# Side-chain replacements in a nanobody against a TIGR01244 family phosphatase

Target, a Burkholderiales TIGR01244 family phosphatase (possibly one domain): MTDSLRCERIDDDLAITGQLVPQALAAVAAAGFRAVINNRPDHEGGAAQPTSDEIEQAARAAGLDYRWVPVPPSGHTLQQAQAMARAVAELPKPVLAFCRTGRRSAALHRLGQDRS

Starting binder, a 122-residue nanobody: QVQLVESGGGLVQAGASLRLSCAASGSLLSLPGHSMGWYRQAPGKQRELVAAINEGRGTINYADSVKGRFTISRDRAKNMVYLQMNSLKPEDTAVYYCNFGGMSRGVLTTSWGQGTQVTVSS

The predicted pose of the binder on its target:
């Protein structure tokens, strides 16, 4: 059985993708990622969206470290960009970050890198 | 594509050993930095990592619950991955899956075998 997940490598440390489901976390680990960052606030996509707790449980079962750095679609703050930078610095690499589409994850990471 | 075929499962008593084998084939085995390994799933539980080898770095990861008891190895000439399971416990009872994971051109690809049952009785 073969599954595929489209993701985009941003740099050596980080790739991004859209919303993950709990069942996908084993595949993420198998592809060589060591950690997952969730940039999506709970309930943004309603009842169909897995919660941060559900994703964390699946990630840890797959041997992945997990961090929740929620950023709403309306925009991000400097504090959220700093939290993202700390998460990427602290977590084992490579890291896969996600939100609804991955765009917020990518933007947040670029802001953190530019300030260092 | 990667094809994976597991063998070596069975019913054993607690304290026994088993050796699982996984025959791998396919063009994606040439991807640099791919991982191969073993996951397991007990009824009503999530599939969890047991052991994995990353080919690019040669690193090996084990779940804490199996460290010191299980050993993963790979025979590259035969495209085989092995899991030596010693000191088996009833909590090791699960379906064990051979796994491949790699990424090429922005696509994360993973493949799973059909699974082999391991049952450990007290």
């Amino acid at each position: 059985m073969t599954d595929s997940l489209r993701c985009e490598r941003i740099d050596d440390d980080l790739a991004i993708t859209g919303q993950l489901v709990p069942q996908a976390l084993a595949a993420v680990a198998a592809a060589g990622f060591r950690a997952v960052i969730n940039n999506r606030p709970d309930h943004e996509g309603g009842a169909a969206q897995p919660t941060s707790d559900e994703i964390e449980q699946a990630a840890r079962a797959a041997g992945l470290d997990y961090r929740w750095v929620p950023v709403p679609p309306s925009g991000h703050t400097l504090q959220q960009a700093q939290a993202m930078a700390r998460a990427v610095a602290e977590l084992p690499k490579p890291v896969l970050a996600f939100c609804r589409t991955g765009r917020r994850s990518a933007a947040l990471h670029r802001l953190g890198q530019d300030r260092s | 594509q990667v094809q994976l075929v597991e063998s070596g499962g069975g019913l054993v008593q607690a304290g026994a050993s088993l050796r699982l084998s996984c025959a791998a084939s396919g063009s994606l085995l040439s991807l640099p930095g791919h991982s191969m390994g073993w996951y397991r799933q007990a009824p009503g539980k999530q599939r969890e990592l047991v052991a994995a080898i990353n080919e690019g770095r040669g690193t090996i990861n084990y779940a804490d619950s199996v460290k010191g008891r299980f050993t993963i190895s790979r025979d590259r000439a035969k495209n085989m991955v092995y899991l030596q399971m010693n000191s088996l416990k009833p909590e090791d009872t699960a379906v064990y899956y051979c796994n491949f994971g790699g990424m090429s051109r922005g696509v994360l690809t993973t493949s799973w075998g059909q699974g082999t049952q391991v049952t450990v009785s007290s």

The site comprised the target's N-terminal strand and the alanine-rich helices around Ala27 and Ala61. Binder Gly106, Leu108, Thr110 (all CDR3) and Trp112 formed backbone hydrogen bonds with target Cys7, Leu5, Asp3 and Met1, respectively, while framework residues lay against the helices. Numbering is sequential along each chain, not by an antibody scheme.

All structures and binding effects here were computed, not measured. Each step modified the baseline, the best design up to that point.

## Step 1: T110V

With T110V, the modelled complex seemed about as tightly bound as before. Valine, with a methyl in place of threonine's hydroxyl, kept the backbone bond to target Asp3 and packing on Ala27, while trading side-chain contact with Asp3 for Ala30. Binder Met103 lost contact with target Phe33. The baseline stayed unchanged.

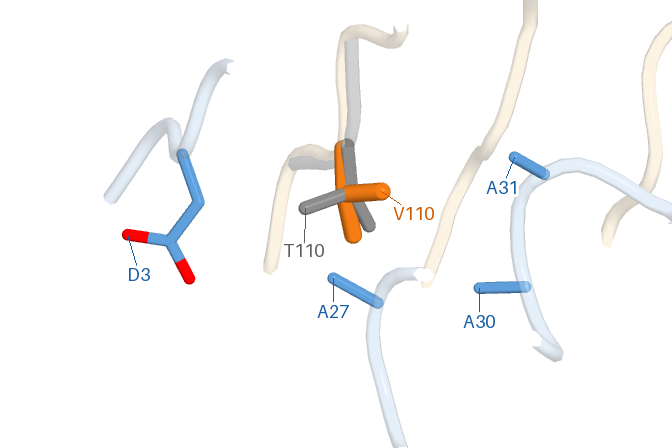
T110V beside target Asp3, Ala27, Ala30 and Ala31, with the old side chain gray, the new one orange and target residues blue. Dashes in these pictures mark polar contacts in a single prediction; the text counts only contacts that most of the models share.

## Step 2: G106Y

The G106Y variant was predicted to engage the target less strongly than the baseline. Gly106 had bonded to the backbone of target Cys7, but tyrosine gave no reliable pose and was dropped. This part of CDR3 may have needed glycine's small size or backbone freedom.

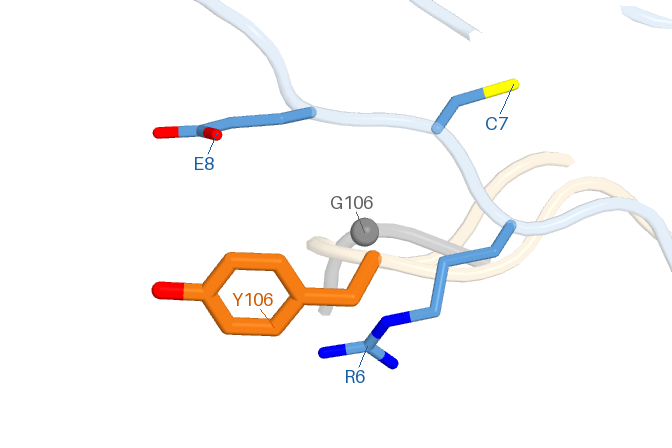
G106Y beside target Arg6, Cys7 and Glu8.

## Step 3: L108I

Making L108I raised predicted binding. Isoleucine retained leucine's backbone bond to target Leu5 and its packing on Leu5, Ala27, Ala31 and Phe33, and added Cys7. Its β-branched shape plausibly suited both the strand and this hydrophobic patch. Binder Ser35 gained packing on target Ala30, while binder Gln46 left Ala58. The variant became the baseline.

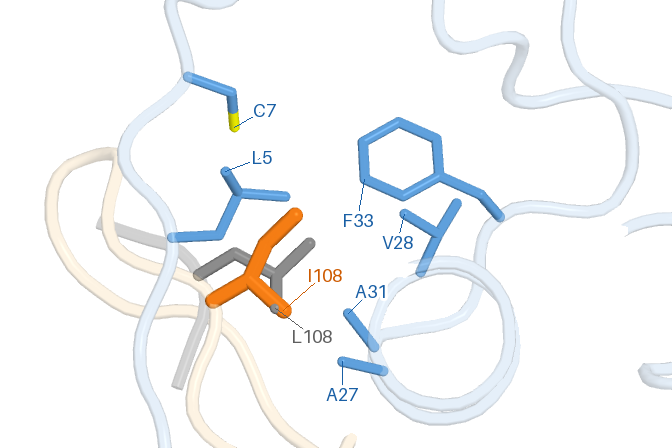
L108I among target Leu5, Cys7, Ala27, Val28, Ala31 and Phe33.

## Step 4: G33M+S35M+G101V

G33M+S35M+G101V sharply reduced predicted binding. In CDR1, Gly33 had grazed target Ala31, and Ser35 had hydrogen-bonded to the Ala30 backbone. Gly101 in CDR3 had skimmed both alanines. No dependable pose emerged, perhaps because larger side chains crowded the helix, and the set was discarded.

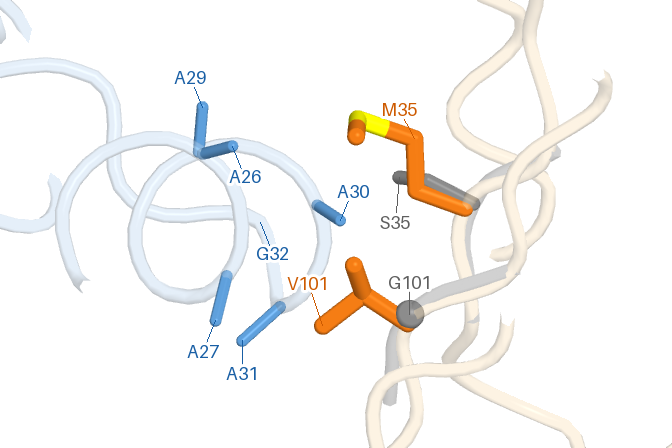
S35M and G101V, laid onto the earlier pose, near target Ala26, Ala30 and Ala31.

## Step 5: N54E+N99D

N54E+N99D appeared to impair modelled binding severely. Binder Asn54 (CDR2) and Asn99 (CDR3) had only brushed target Gly32 and Ala30, respectively, and the variant could not be placed with confidence. Negative charges may have been costly beside this uncharged surface. Neither replacement was kept.

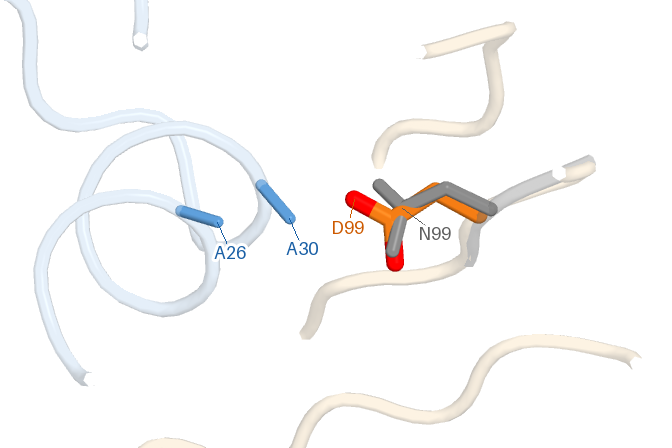
N99D near target Ala26 and Ala30.

## Step 6: G102A+M103F

The G102A+M103F variant was expected to bind more tightly than the baseline. Met103 had packed only on target Phe33, whereas the broader phenylalanine ring also reached Cys7, Arg9, Ala15 and Ala31. Ala102, like glycine, just grazed target Ala30 and Ala31. Binder Val107 gained target Ser4, and Ile108 exchanged Ala27 for Val28. The ring offered the likelier explanation, although it was not isolated. Both replacements were carried forward.

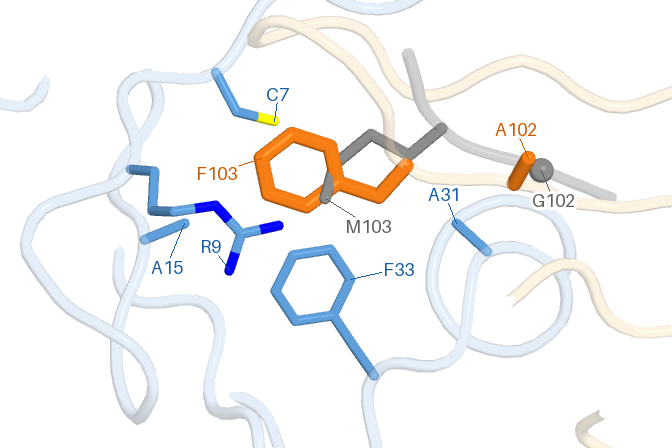
M103F and G102A with target Cys7, Arg9, Ala15, Ala31 and Phe33.

## Step 7: R57M+G101L

With R57M+G101L, the complex seemed far more loosely bound in the prediction. Binder Arg57 (CDR2) had made no stable contact, and Gly101 had lain close to target Ala30 and Ala31. The variant lacked a reliable pose, possibly because leucine had too little room, and was set aside.

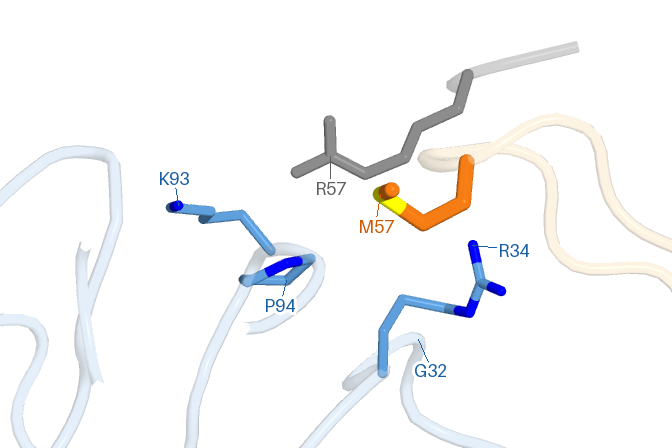
R57M near target Gly32, Arg34, Lys93 and Pro94.

## Step 8: N99M+G101V+V107D

The N99M+G101V+V107D variant was predicted to engage the target much less strongly. Asp107 traded valine's packing on target Ser4 for a salt bridge with Arg6, Val101 packed on Ala30 and Ala31, and Met99 remained peripheral. However, binder Gln46 and Glu48 lost their packing on target Ala58 and Ala61, and binder Leu49 lost its backbone bond to Ala61. The local gains apparently did not offset this framework release, and the baseline stood.

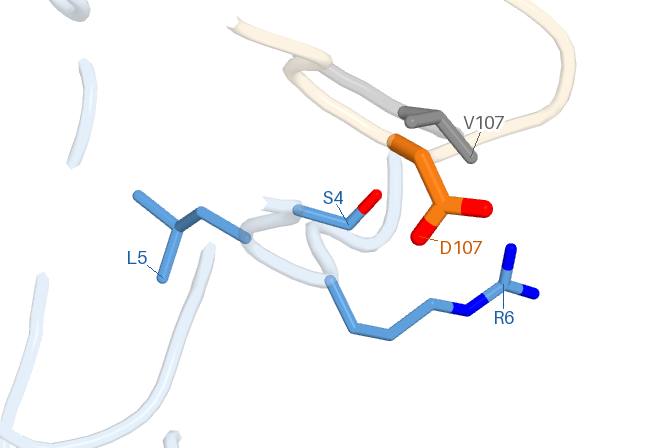
V107D beside target Ser4, Leu5 and Arg6.

## Step 9: F103W+G106L+I108L

Introducing F103W+G106L+I108L lowered predicted binding steeply. The set enlarged the ring beside target Phe33, replaced the glycine bonded to Cys7 and reversed step 3. Without a trustworthy pose the cause remained open, although step 2 cast suspicion on position 106. The set was rejected.

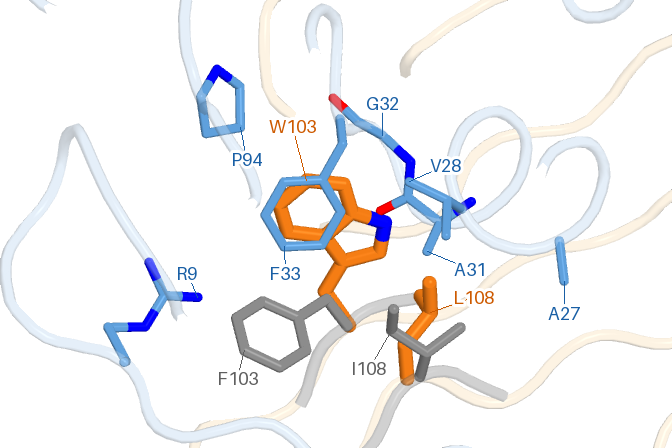
I108L and F103W, laid onto the earlier pose, near target Arg9, Val28, Ala31 and Phe33.

## Step 10: F103L+G106L+T110G

F103L+G106L+T110G greatly reduced computed binding. It removed the aromatic ring by target Phe33 and the threonine side chain on Ala27, and again displaced Gly106. Lost packing and a more flexible strand could both have contributed, but no confident pose was available. Nothing was retained.

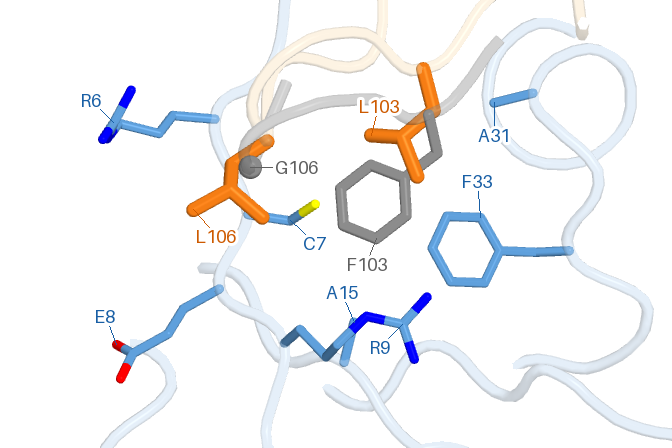
F103L and G106L near target Arg6, Cys7, Arg9, Ala15 and Phe33.

## Step 11: R57W+N61Y+A102N

R57W+N61Y+A102N appeared to impair predicted binding heavily. Binder Arg57 and Asn61 in CDR2 had lacked persistent contacts, and Ala102 had only skimmed target Ala30 and Ala31. These sparse contacts did not explain why the bulkier variant had no reliable pose. It was dropped.

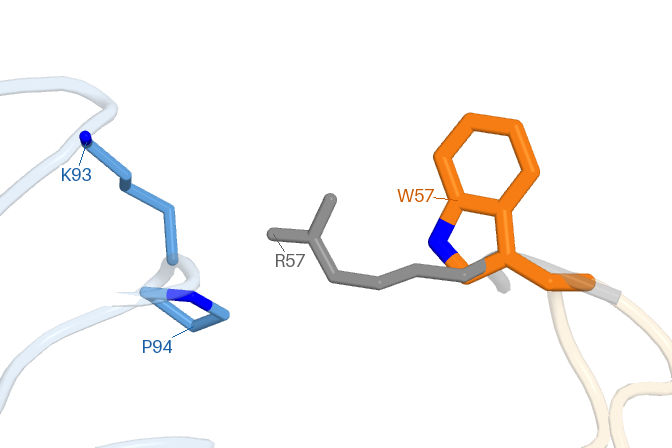
R57W near target Lys93 and Pro94.

## Step 12: F103M+T110L+S111Y

The F103M+T110L+S111Y variant was expected to bind more tightly than the baseline. The pose shifted, and Leu110 packed on target Asp3, Gln23 and Ala24 instead of Ala27, keeping its backbone bond. Tyr111 replaced serine's hydrogen bond to target Thr2 with packing. Met103 held Cys7, Ala31 and Phe33 but gave up Arg9 and Ala15.

Binder Tyr39 moved from target Ala26 to bond with the Gln23 backbone, while framework packing on Ala58 and Ala61 decreased. The larger residues at 110 and 111 may have supported this new seating, but none was isolated. All three replacements entered the baseline.

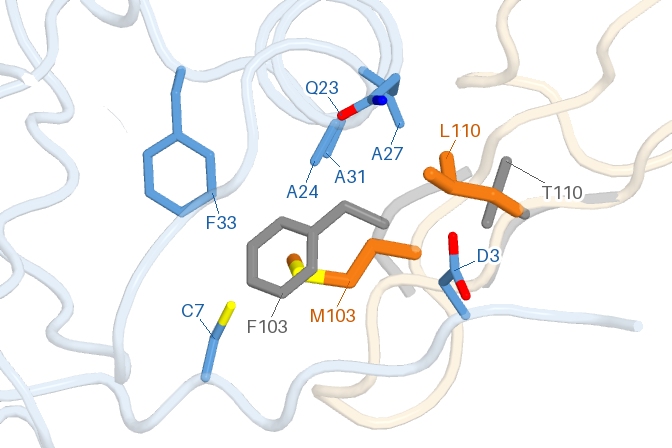
F103M and T110L, with the old binder laid onto the new pose, near target Asp3, Cys7, Gln23, Ala24 and Phe33.

## Step 13: S35V+A102G+M103F

With S35V+A102G+M103F, the modelled complex seemed much more loosely bound. Phe103 regained target Arg9 and Ala15 but lost Ala31, Gly102 stayed marginal, and position 35 moved from Ala26 to Ala30. Binder Leu49, Asn54 and Asn61 lost contacts with target Ala61, Ala29 and Ala62, respectively. The ring's wider reach apparently did not compensate, and the baseline was kept.

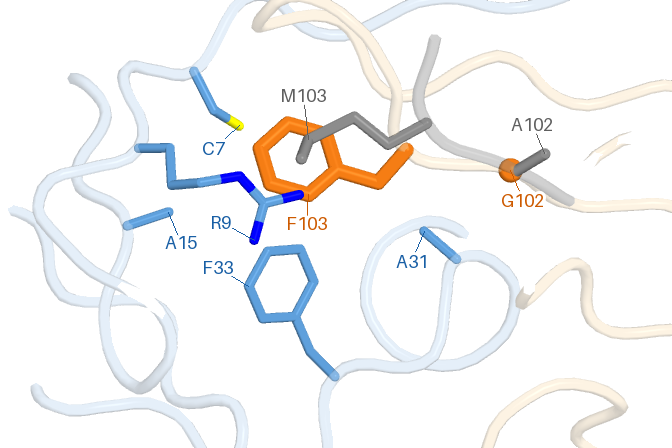
M103F and A102G, with the old binder laid onto the new pose, near target Cys7, Arg9, Ala15 and Phe33.

## Step 14: A102G

The A102G variant was predicted to engage the target far less strongly. Ala102 had merely brushed target Ala27, so contacts did not explain the loss of a confident pose. Its methyl may have steadied CDR3 in this particular background. Alanine was retained.

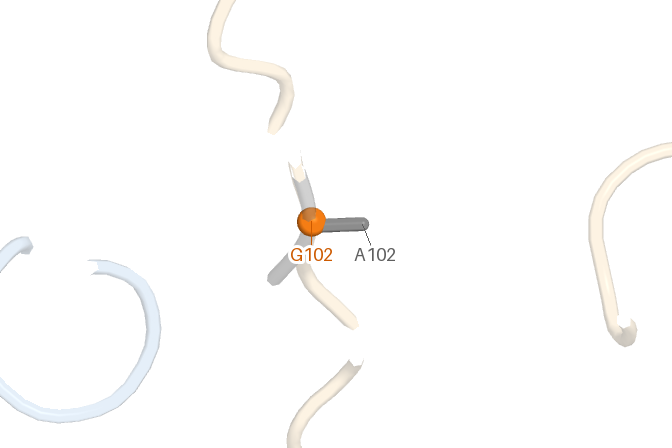
A102G laid onto the earlier pose, with no target residue close enough to be drawn.

## Step 15: S35V+M36L+M103F

Making S35V+M36L+M103F lowered predicted binding. Val35 extended serine's packing from target Ala26 to Ala27 and Ala30, while position 36 still made no stable contact. Phe103 kept target Cys7 and Ala31 but lost Phe33, and binder Leu110 left Gln23. These losses may have outweighed the gains, and the set was not adopted.

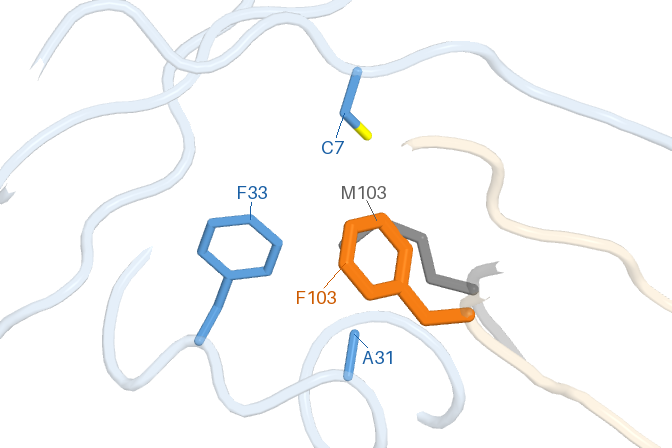
M103F near target Cys7, Ala31 and Phe33.

## Step 16: M103F

M103F alone strongly reduced computed binding. The ring again touched target Cys7 and Ala31 without reaching Phe33, although binder Ile108 gained Val28. Flexible methionine presumably fitted the shifted pose better than a rigid ring, and it stayed in the baseline.

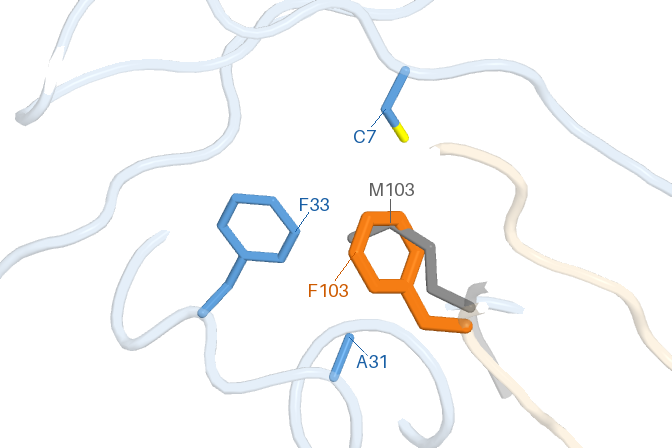
The single replacement M103F near target Cys7, Ala31 and Phe33.

## Step 17: A102G+M103F+L110V

A102G+M103F+L110V appeared to improve predicted binding. The pose shifted again, and Val110 packed on target Ala27, Ala30 and Ala31 instead of Asp3, Gln23 and Ala24, preserving the backbone bond. Phe103 contacted target Cys7, Arg9, Ala15 and Phe33, while Gly102 grazed Ala31. Binder Tyr39 left Gln23 to pack on Ala26 and Ala30 and bond with the Ala30 backbone.

Because A102G and M103F had each been unfavorable alongside Leu110, the smaller valine probably permitted a seating that suited them, though L110V was not tested alone. All three were carried forward.

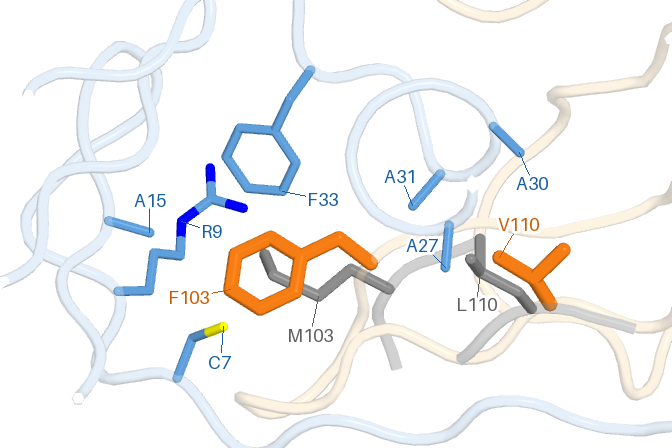
L110V and M103F, with the old binder laid onto the new pose, near target Cys7, Arg9, Ala27, Ala30 and Phe33.

## Step 18: R57L+N61E+I108N

The R57L+N61E+I108N variant was expected to bind far less tightly than the baseline. Binder Arg57 had packed on target Pro94, Asn61 had grazed Arg34, and Ile108 had sat among Leu5, Cys7, Val28, Ala31 and Phe33. No reliable pose remained. Burying a polar amide at 108 was a plausible cause, though not an isolated one, and the set was discarded.

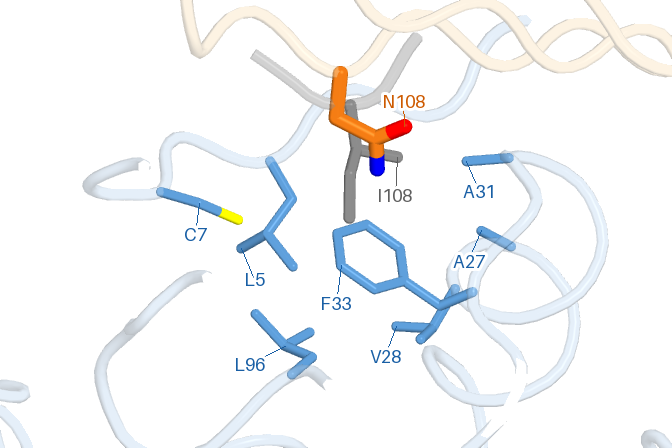
I108N, laid onto the earlier pose, among target Leu5, Cys7, Val28, Ala31 and Phe33.

## Final design

The best design came from step 17: QVQLVESGGGLVQAGASLRLSCAASGSLLSLPGHSMGWYRQAPGKQRELVAAINEGRGTINYADSVKGRFTISRDRAKNMVYLQMNSLKPEDTAVYYCNFGGFSRGVITVYWGQGTQVTVSS

It differed from the start by M103F+L108I+T110V+S111Y and was predicted to bind far better, with a confidently modelled interface.

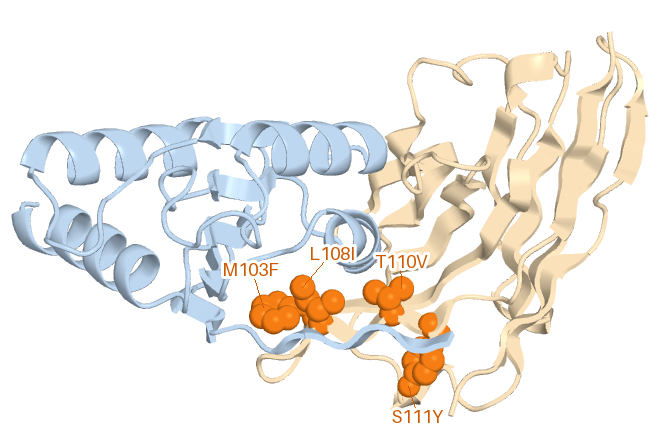
The final complex, with the target pale blue, the binder pale orange and side chains differing from the start as orange spheres.

## What the predictions favored

The predictions favored a binder strand paired through positions 106, 108, 110 and 112 with target Cys7, Leu5, Asp3 and Met1. Glycine suited 106, and hydrophobic isoleucine suited the patch under 108. Positions 102, 103 and 110 behaved as a unit: Leu110 went with Ala102 and Met103, whereas the preferred Val110 went with Gly102 and a Phe103 ring reaching target Cys7, Arg9, Ala15 and Phe33. Tyr111 packed on target Thr2, although its contribution was never isolated.

In the framework, the favored pose kept Tyr39 and Trp112 on target Ala26 and Ala30, and Gln46, Glu48 and Leu49 along the helix bearing Ala58 and Ala61. The predictions argued against replacing Gly106 with bulky residues and, less directly, against bulk at 101, polarity at 108, acids at 54 and 99, and local gains that cost framework contact.